A phenylalanine on one strand of the target, a NUDIX hydrolase from the Terrabacteria group, lay among the residues that met the starting design, a 64-residue minibinder with three helices. The structures and outcomes described here were computed with a structural model and, however plausible, have not been checked by experiment.

Target sequence: MTVRCIMVFLYKWQNGEPRYLLLKRNPKLGGYWQPVTGFIDEPETNRHAALRELTEETGIEEYERVTDPNHYFFFDMNGTSCSVSVLAVEVTDPPEIEISFEHTECKWLSYEEARQTLYWENNVETLDKLHQQLLAQGKH

Starting binder sequence: FEFDEESFRRILRIFNRIKEKPKKGNKDSFEEFEEMIQEALNSSGLTEEEKEMMKMFFLIFYYI

A model of the two together, with the target as the first chain:
């Protein structure tokens, strides 16, 4: 059985560079820093799941664009395969982030800060690929 | 068996209300999480089969 998950990097442009939102998990849930994540609720699309989780975890309802970094990965948990689809969401002048009880704080971080703060190696790899894509395309 | 977001969120709310207990010995954070999730599941009204499947999603959730 494969469990389908979504990972969402929320970013904004500041001084010509992208800054990324990371959330710190509640200590009861491991206490590590992550992007927005969740399960894909059948039969929803990756895009629908990403936007739903984004709103649920941050309160963000309006965005400039959804960016697909063309990246996904897998991990195993006790014999269950987990598939993680990745999307990124751009915002302009977002309101104050409204975190859920699943998290205790959030930060807007530069690329270098974010990659040093993320706990999981697969999250770092994903951020690296997204960041290179954004630098190559530039701010629209 | 499909992921049920409504049940998952309900159990997560139960979990959030459970008081953390004093540590017994050198339990790590994952062991504490697992115990608290089991307590939440036992309070949920789910069948034993439903609890076992839901627990799998919570173990994944700890890492994602």
């Amino acid at each position: 059985m494969t469990v389908r998950c979504i990972m969402v990097f929320l970013y904004k442009w500041q001084n010509g560079e992208p800054r990324y939102l990371l959330l710190k998990r509640n200590p009861k849930l491991g206490g590590y820093w992550q992007p927005v994540t969740g399960f894909i609720d059948e039969p929803e699309t990756n895009r629908h799941a990403a936007l739903r989780e984004l709103t649920e975890e941050t309160g963000i309802e309006e965005y400039e664009r959804v960016t697909d970094p063309n990246h996904y990965f897998f991990f195993d948990m006790n014999g269950t395969s987990c598939s993680v689809s990745v999307l990124a969401v751009e915002v302009t002048d977002p309101p104050e982030i409204e975190i859920s009880f699943e998290h205790t704080e959030c930060k807007w971080l530069s690329y270098e800060e974010a990659r040093q703060t993320l706990y999981w190696e697969n999250n770092v790899e994903t951020l690296d690929k997204l960041h290179q894509q954004l630098l190559a395309q530039g701010k629209h | 068996f499909e992921f049920d977001e409504e049940s998952f969120r309900r159990i997560l709310r139960i979990f959030n209300r459970i008081k953390e207990k004093p540590k017994k010995g050198n339990k790590d954070s994952f062991e504490e999480f697992e115990e608290m999730i089991q307590e939440a599941l036992n309070s949920s009204g789910l069948t034993e089969e439903e609890k076992e499947m839901m627990k799998m999603f919570f173990l994944i959730f700890y890492y994602i």

Target residues are given three-letter names, as in Phe39, while binder residues are spelled out. The starting design covered Phe39 with side chains from its N-terminus and its first and third helices, and its C-terminus reached Tyr32, Gln34 and Thr37. Each round applied a set of swaps to the parent sequence, meaning the best design up to that point.

## Round 1

Given the swaps of phenylalanine 57 to leucine, tyrosine 62 to isoleucine and tyrosine 63 to arginine, all in the third helix, predicted binding rose. Leucine kept Phe39 but gave up Val3, and isoleucine kept Leu29 and Tyr32 while releasing Arg25 and Gly30. Arginine retained the tyrosine's contacts, adding packing on Phe75 and a backbone hydrogen bond with Trp120. Its long side chain plausibly suited these aromatic neighbours, but the whole pose shifted, and no single swap could be credited. This variant became the parent sequence.

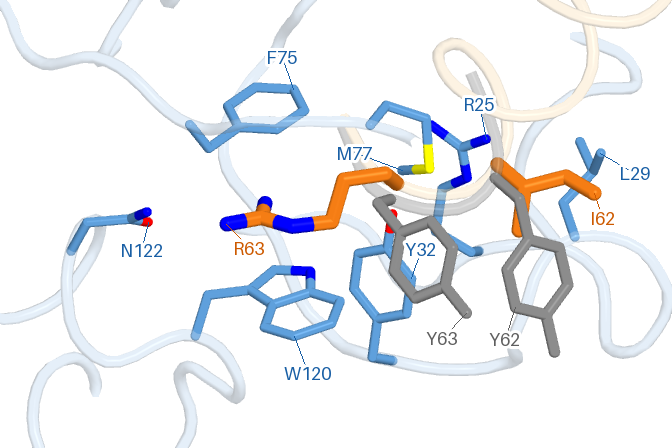
Tyrosine 63 to arginine and tyrosine 62 to isoleucine near Leu29, Tyr32, Phe75 and Trp120, with old side chains gray, new ones orange and target residues blue. Each close-up shows one of several predicted models, with close polar atoms joined by dashes; some don't hold up in repeat predictions, and the text doesn't count them.

## Round 2

With phenylalanine 1 to methionine, leucine 12 to alanine and arginine 63 to histidine, the binder was predicted to bind far less avidly. Position 1 had only grazed the target. Alanine, in the first helix, was too short to reach Phe39 as leucine had, and histidine kept the arginine's packing but lost the Trp120 hydrogen bond. Uncovering part of Phe39 may have contributed. The parent sequence stayed.

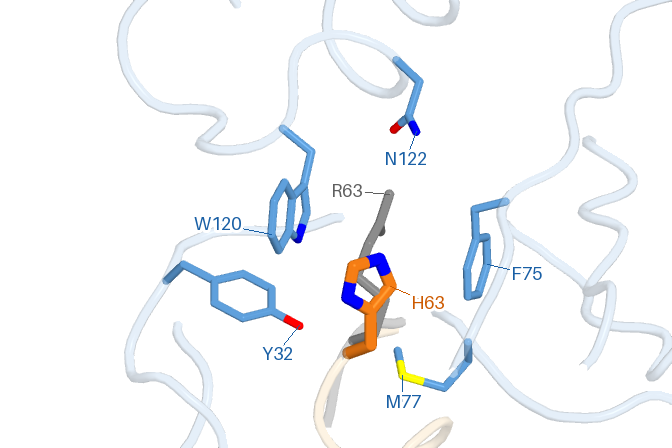
Arginine 63 to histidine beside Tyr32, Phe75, Met77 and Trp120.

## Round 3

Against the target, lysine 27 to arginine, leucine 59 to arginine and arginine 63 to aspartate made for a much worse binder in the model. Loop position 27 remained out of contact. Arginine 59 merely brushed Met77, where leucine had packed, and aspartate lost both Phe75 and Trp120. A short, acidic side chain was probably ill matched to those rings. The swaps were discarded.

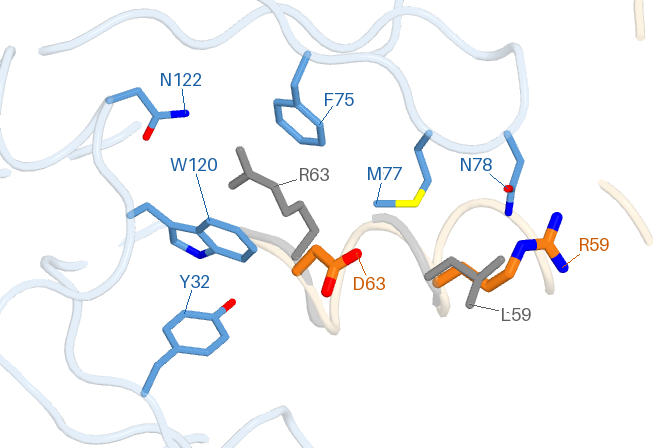
Arginine 63 to aspartate and leucine 59 to arginine near Phe75, Met77 and Trp120.

## Round 4

Phenylalanine 8 to tyrosine, lysine 27 to glutamate and phenylalanine 61 to histidine gave a binder predicted to be looser than the parent sequence. Tyrosine, in the first helix, still lay against Met1 and Val3, and position 27 stayed clear. Histidine kept Arg25, Leu29 and Phe39 and exchanged packing on Glu102 for a hydrogen bond. Added polarity beside greasy residues was one possible cost, and elsewhere binder lysine 19 lost its salt bridge to Glu56. Nothing was retained.

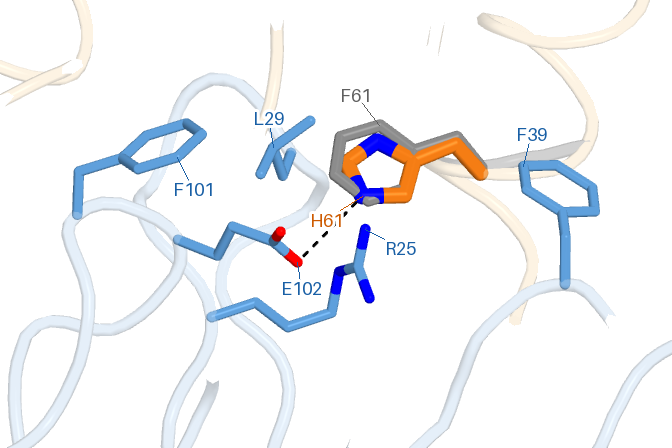
Phenylalanine 61 to histidine among Arg25, Leu29, Phe39 and Glu102.

## Round 5

Once phenylalanine 30 was swapped to tryptophan and leucine 57 to phenylalanine, the binder's modelled hold loosened. Tryptophan, in the second helix, met the same Lys28, Leu29 and Phe101 as before, and the restored phenylalanine regained Val3 alongside Phe39. Binder arginine 13 left Asp41, but the contacts offered no clear explanation. The parent sequence was kept.

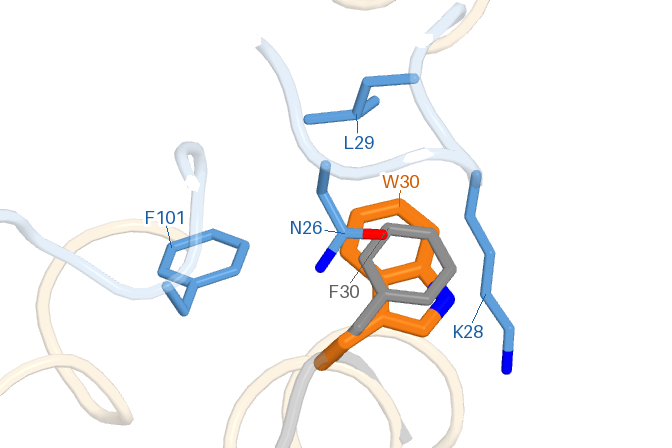
Phenylalanine 30 to tryptophan beside Lys28, Leu29 and Phe101.

## Round 6

The variant carrying glutamate 2 to lysine, leucine 12 to histidine and arginine 63 to methionine was expected to bind much more weakly than the parent sequence. Position 2 had no stable partner either way. Histidine kept Phe39 and gained a hydrogen bond to Asp41, while methionine lost Phe75 and Trp120, and binder arginine 9 lost its salt bridge to Glu42. As in round 2, replacing leucine 12 accompanied a large decline, suggesting that a sizeable nonpolar group belonged there. The variant was set aside.

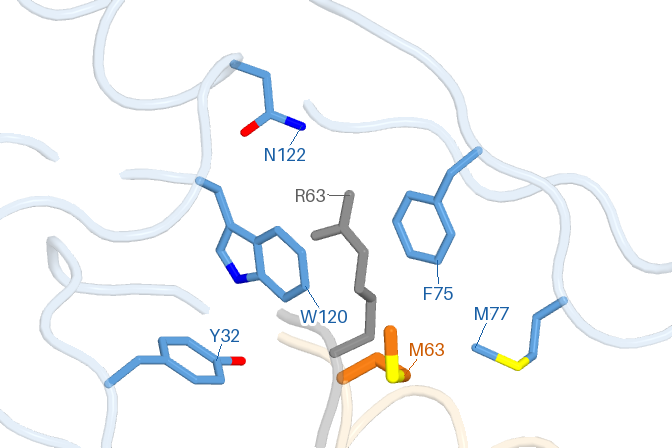
Arginine 63 to methionine near Tyr32, Phe75, Met77 and Trp120.

## Round 7

Given glutamate 20 to serine, isoleucine 60 to valine and arginine 63 to methionine, predicted binding stayed about level. Serine removed a like charge from beside Glu56, and valine lost Val3 but kept Phe39, Met77 and Cys82. This time methionine still packed on Trp120, though without the hydrogen bond. Arginine was therefore not indispensable, which cast further suspicion on position 12 in rounds 2 and 6, although the swaps here may have offset one another. The parent sequence stood.

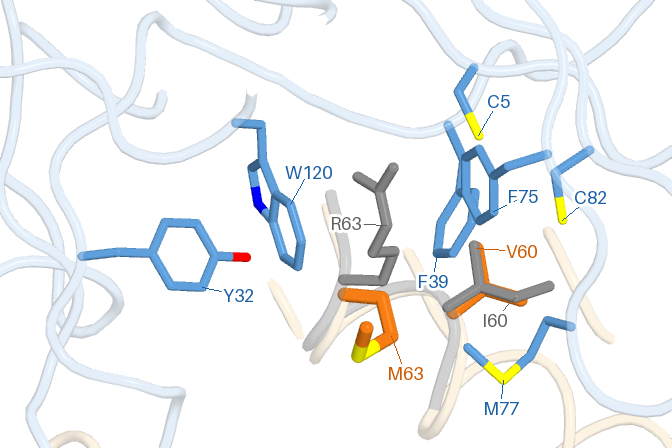
Isoleucine 60 to valine and arginine 63 to methionine near Phe39, Met77, Cys82 and Trp120.

## Round 8

With lysine 27 to phenylalanine, serine 29 to methionine and leucine 57 to tryptophan, the binder was expected to bind far less avidly. The model could not place it reliably, leaving no new contacts to interpret. The two loop positions had made little or no contact, whereas leucine 57 had rested on Phe39. Crowding by tryptophan was a reasonable guess, consistent with the milder decline when phenylalanine stood there. The swaps were dropped.

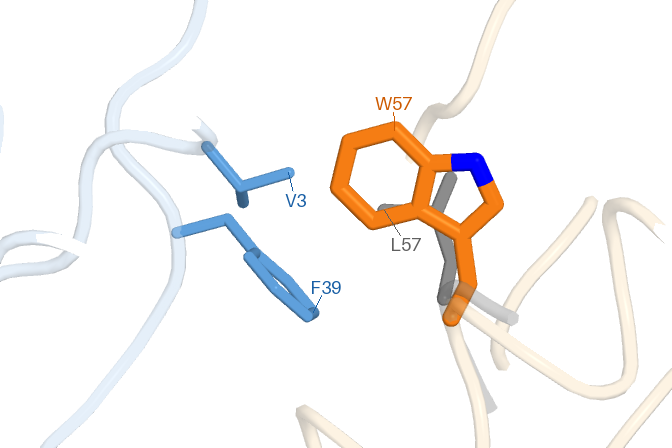
Leucine 57 to tryptophan beside Val3 and Phe39.

## Round 9

Phenylalanine 1 to glutamine and methionine 56 to leucine made for a better predicted binder. Glutamine gave up a glancing contact with Gly79 and Thr80. Leucine, in the third helix, kept Thr80 and added Met77. Its compact, branched side chain may have fitted this nonpolar patch better, although removing a largely unused aromatic residue from the terminus could also have helped. Both swaps entered the parent sequence.

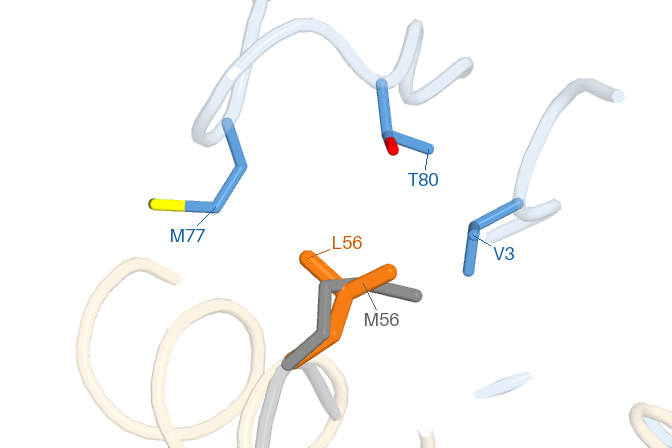
Methionine 56 to leucine near Val3, Met77 and Thr80.

## Round 10

Phenylalanine 3 to tyrosine, phenylalanine 30 to isoleucine and phenylalanine 61 to histidine left predicted binding barely distinguishable from that of the parent sequence. Tyrosine kept Met1, and isoleucine preserved the contacts with Asn26, Lys28, Leu29 and Phe101, so a ring seemed unnecessary at position 30. Histidine again formed a hydrogen bond to Glu102 and lost Leu29, which binder phenylalanine 58 picked up. Histidine 61 was thus tolerable in this company, but the parent sequence was not replaced.

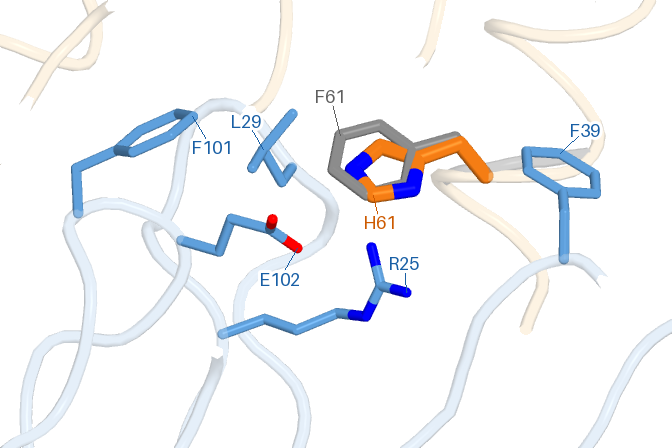
Phenylalanine 61 to histidine near Leu29, Phe39 and Glu102.

## Round 11

When proline 22 was swapped to tyrosine, leucine 57 to glutamate and phenylalanine 61 to glutamate, the computed hold loosened sharply. No dependable pose emerged. Proline had packed on Phe101 and the other two residues on Phe39. The glutamates would presumably have pressed charge against that ring, with glutamate 61 also facing Glu102. None was carried forward.

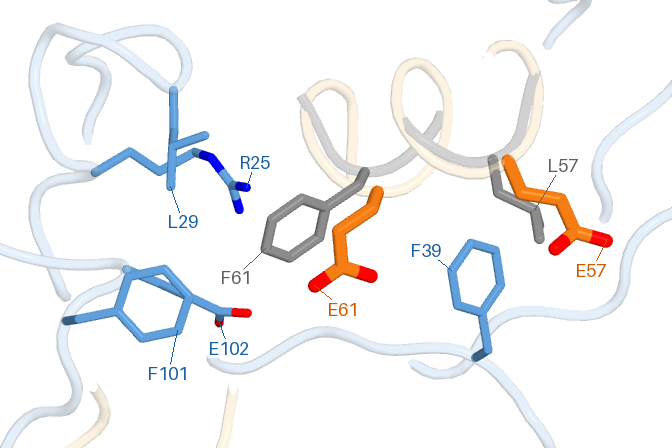
Phenylalanine 61 to glutamate and leucine 57 to glutamate near Phe39 and Glu102.

## Round 12

The variant with phenylalanine 15 to valine, isoleucine 60 to methionine and isoleucine 64 to alanine was predicted to bind much more weakly. Its position on the target was uncertain. All three original residues had touched Phe39, and the C-terminal isoleucine had also packed on Cys5, Gly38 and Phe75. Shrinking positions 15 and 64 probably left hydrophobic space unfilled. The parent sequence remained.

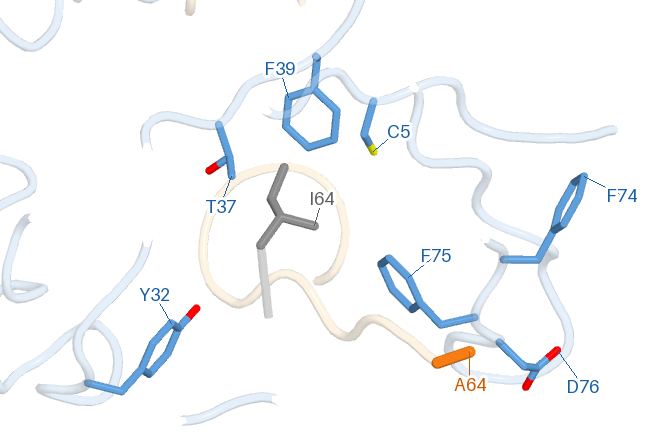
Isoleucine 64 to alanine near Cys5, Thr37, Phe39 and Phe75, with the variant laid onto the earlier pose.

## Round 13

Given phenylalanine 8 to tryptophan, phenylalanine 33 to histidine and leucine 56 to tryptophan, predicted binding dropped steeply. Position 8 kept Met1 and Val3, and position 33, in the second helix, kept Phe101. Tryptophan 56, however, left Met77 and Thr80 for Asn78, and binder leucine 59 also lost Met77. The large ring apparently did not fit where leucine had, although the other swaps may have shared the cost. All were abandoned.

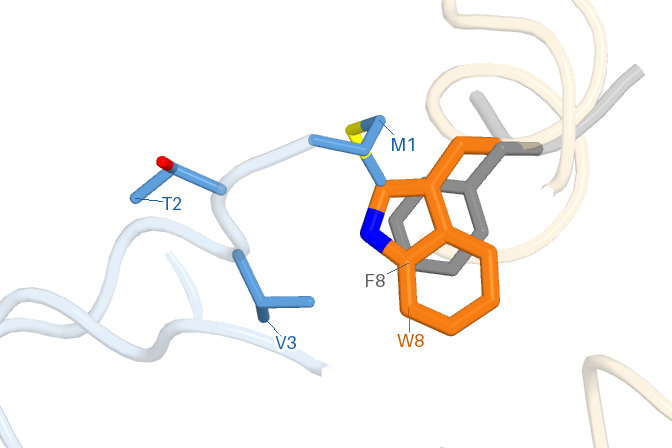
Phenylalanine 8 to tryptophan beside Met1, Thr2 and Val3.

## Round 14

With phenylalanine 8 to tyrosine and phenylalanine 61 to histidine, the binder was modelled as binding less avidly. Both positions kept their partners, though binder isoleucine 64 lost Phe39. This pair had also fared worse in round 4, whereas histidine 61 without tyrosine 8 had been tolerated in round 10. That pointed tentatively to the added hydroxyl near nonpolar Met1 and Val3. The parent sequence was unchanged.

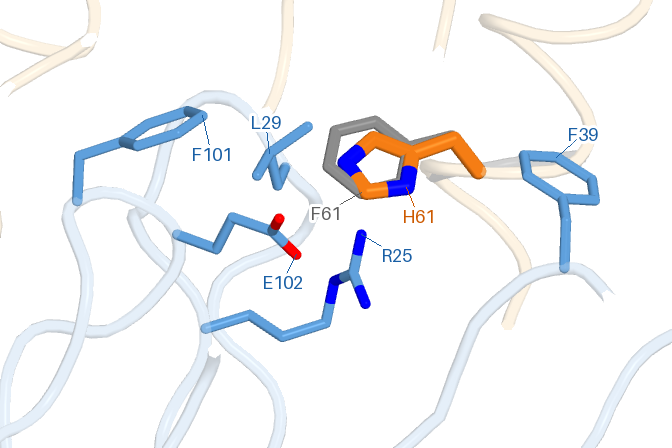
Phenylalanine 61 to histidine beside Arg25, Leu29, Phe39 and Glu102.

## Round 15

Phenylalanine 33 to isoleucine, phenylalanine 61 to methionine and isoleucine 64 to asparagine made for a far worse predicted binder. The model found no convincing placement. The swaps removed rings that had met Phe101 and Phe39 and put a polar amide where isoleucine had packed on Cys5 and Phe75. Together with round 12, this suggested a need for nonpolar bulk at position 64, without isolating it. The variant was not kept.

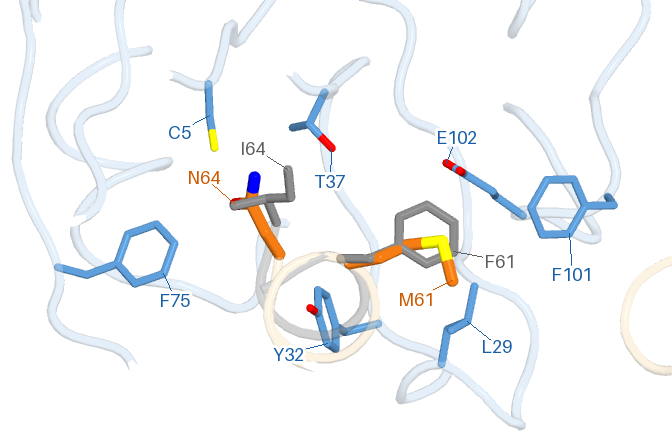
Isoleucine 64 to asparagine and phenylalanine 61 to methionine near Cys5, Leu29, Phe75 and Phe101.

## Round 16

Asparagine 16 to leucine, proline 22 to valine and lysine 23 to arginine, all in the first helix, gave a binder predicted to be tighter than the parent sequence. Leucine packed on Phe39 and Asp41, which asparagine had only skimmed, and valine kept Phe101. Unlike lysine, arginine reached the target, packing on Glu56 and Ser100 and donating a hydrogen bond to the Glu56 backbone. Binder lysine 19 also gained a salt bridge to Glu57. Fuller cover of Phe39 and better engagement of the acidic helix could both have helped. This became the parent sequence.

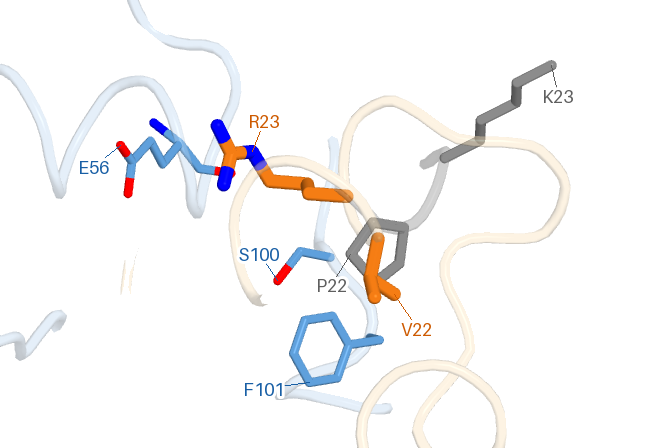
Lysine 23 to arginine and proline 22 to valine near Glu56, Ser100 and Phe101, with the old binder laid onto the new pose.

## Round 17

With serine 29 to tyrosine, isoleucine 60 to tyrosine and phenylalanine 61 to aspartate in place, the predicted hold loosened greatly. Position 29 still only grazed Phe101. Tyrosine 60 left Val3, Phe39 and Cys82 for Phe75 and Asn78, keeping Met77, while aspartate lost the phenylalanine's packing and set a negative charge near Glu102. Exposure of Phe39 and charge repulsion probably outweighed a new hydrogen bond to the Asn78 backbone. The swaps were discarded.

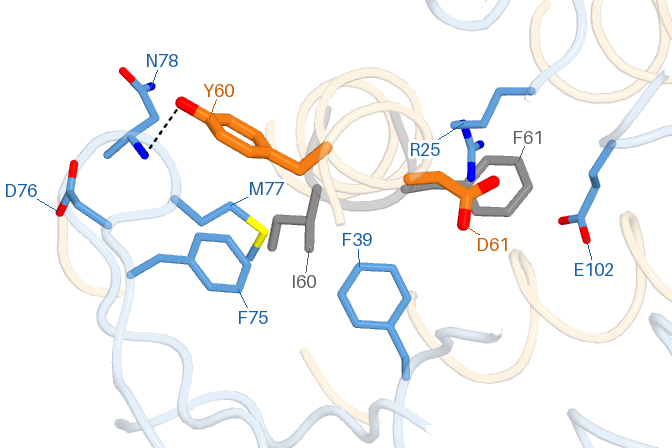
Isoleucine 60 to tyrosine and phenylalanine 61 to aspartate near Phe39, Asn78 and Glu102.

## Round 18

The variant with leucine 59 to serine and isoleucine 62 to arginine was expected to bind on par with the parent sequence. Serine still touched Met77. Arginine traded packing on Leu29 for a hydrogen bond to the Lys28 backbone and kept the backbone bond with Tyr32. Both positions seemed able to accept these polar residues, but the parent sequence was retained.

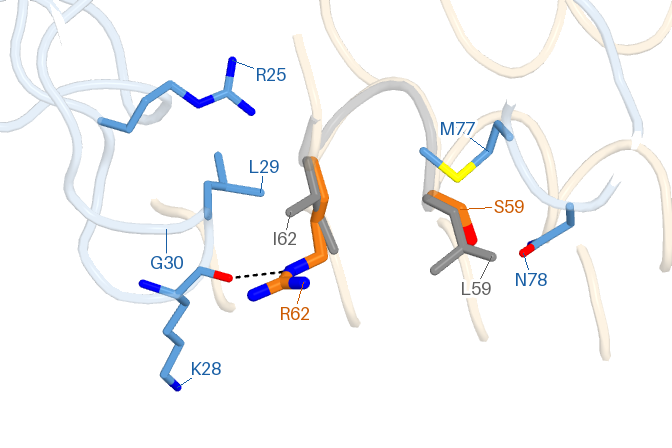
Isoleucine 62 to arginine and leucine 59 to serine near Lys28, Leu29 and Met77.

## Round 19

Given glutamate 6 to lysine, serine 29 to lysine and isoleucine 60 to valine, computed binding remained about level. Position 6 stayed off the target and position 29 at the fringe of Phe101. As in round 7, valine lost Val3 but held Phe39, Met77 and Cys82, apparently the more important partners. The parent sequence stayed.

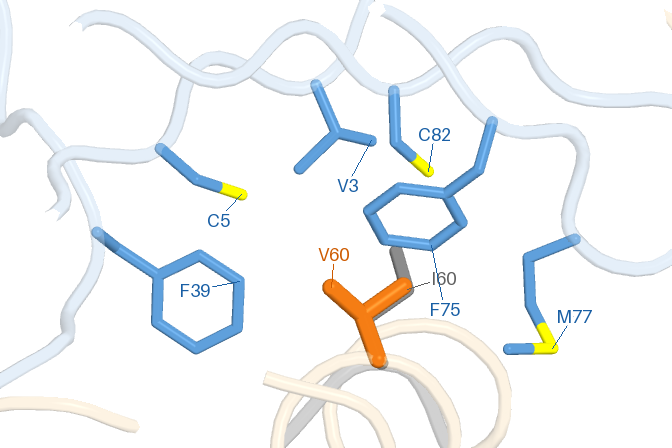
Isoleucine 60 to valine among Val3, Phe39, Met77 and Cys82.

## The resulting design

The best design was that of round 16, which also carried the swaps of rounds 1 and 9. Its interface was modelled with confidence, and it was predicted to bind far better than the starting design.

Final binder sequence: QEFDEESFRRILRIFLRIKEKVRKGNKDSFEEFEEMIQEALNSSGLTEEEKEMMKLLFLIFIRI

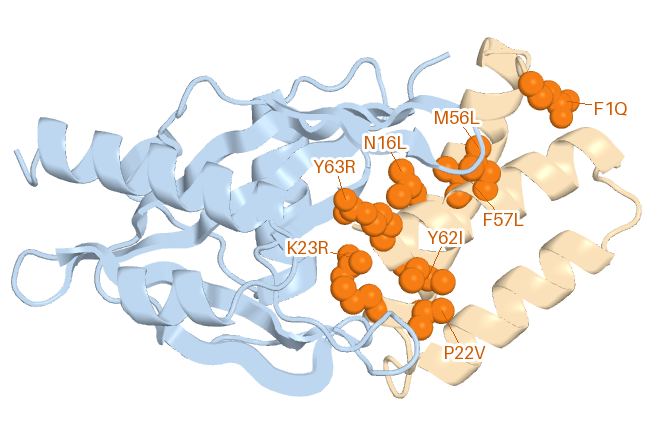
The whole final complex, with the target pale blue, the binder pale orange and side chains that differ from the start as orange spheres.

Although the swaps always came in groups, the predictions favored a hydrophobic cover over Phe39, supplied by leucines 12, 16 and 57, phenylalanines 15 and 61, and isoleucines 60 and 64. Position 60 also accepted valine, and position 61 sometimes histidine. Around this centre they favored phenylalanine 8 against Met1 and Val3, leucine 56 against Met77 and Thr80, and a long side chain at position 63 reaching Trp120. Backbone hydrogen bonds tied positions 61 to 64 to Arg25, Tyr32, Gln34 and Thr37, while basic residues at 9, 13, 19 and 23 met the target's acidic residues.

The predictions disfavored variants with acids at positions 57, 61 or 63, large rings at 56, 57 or 60, tyrosine or tryptophan at 8, and small or polar replacements at 12 or 64. Above all, they favored keeping Phe39 covered by nonpolar side chains of the right size.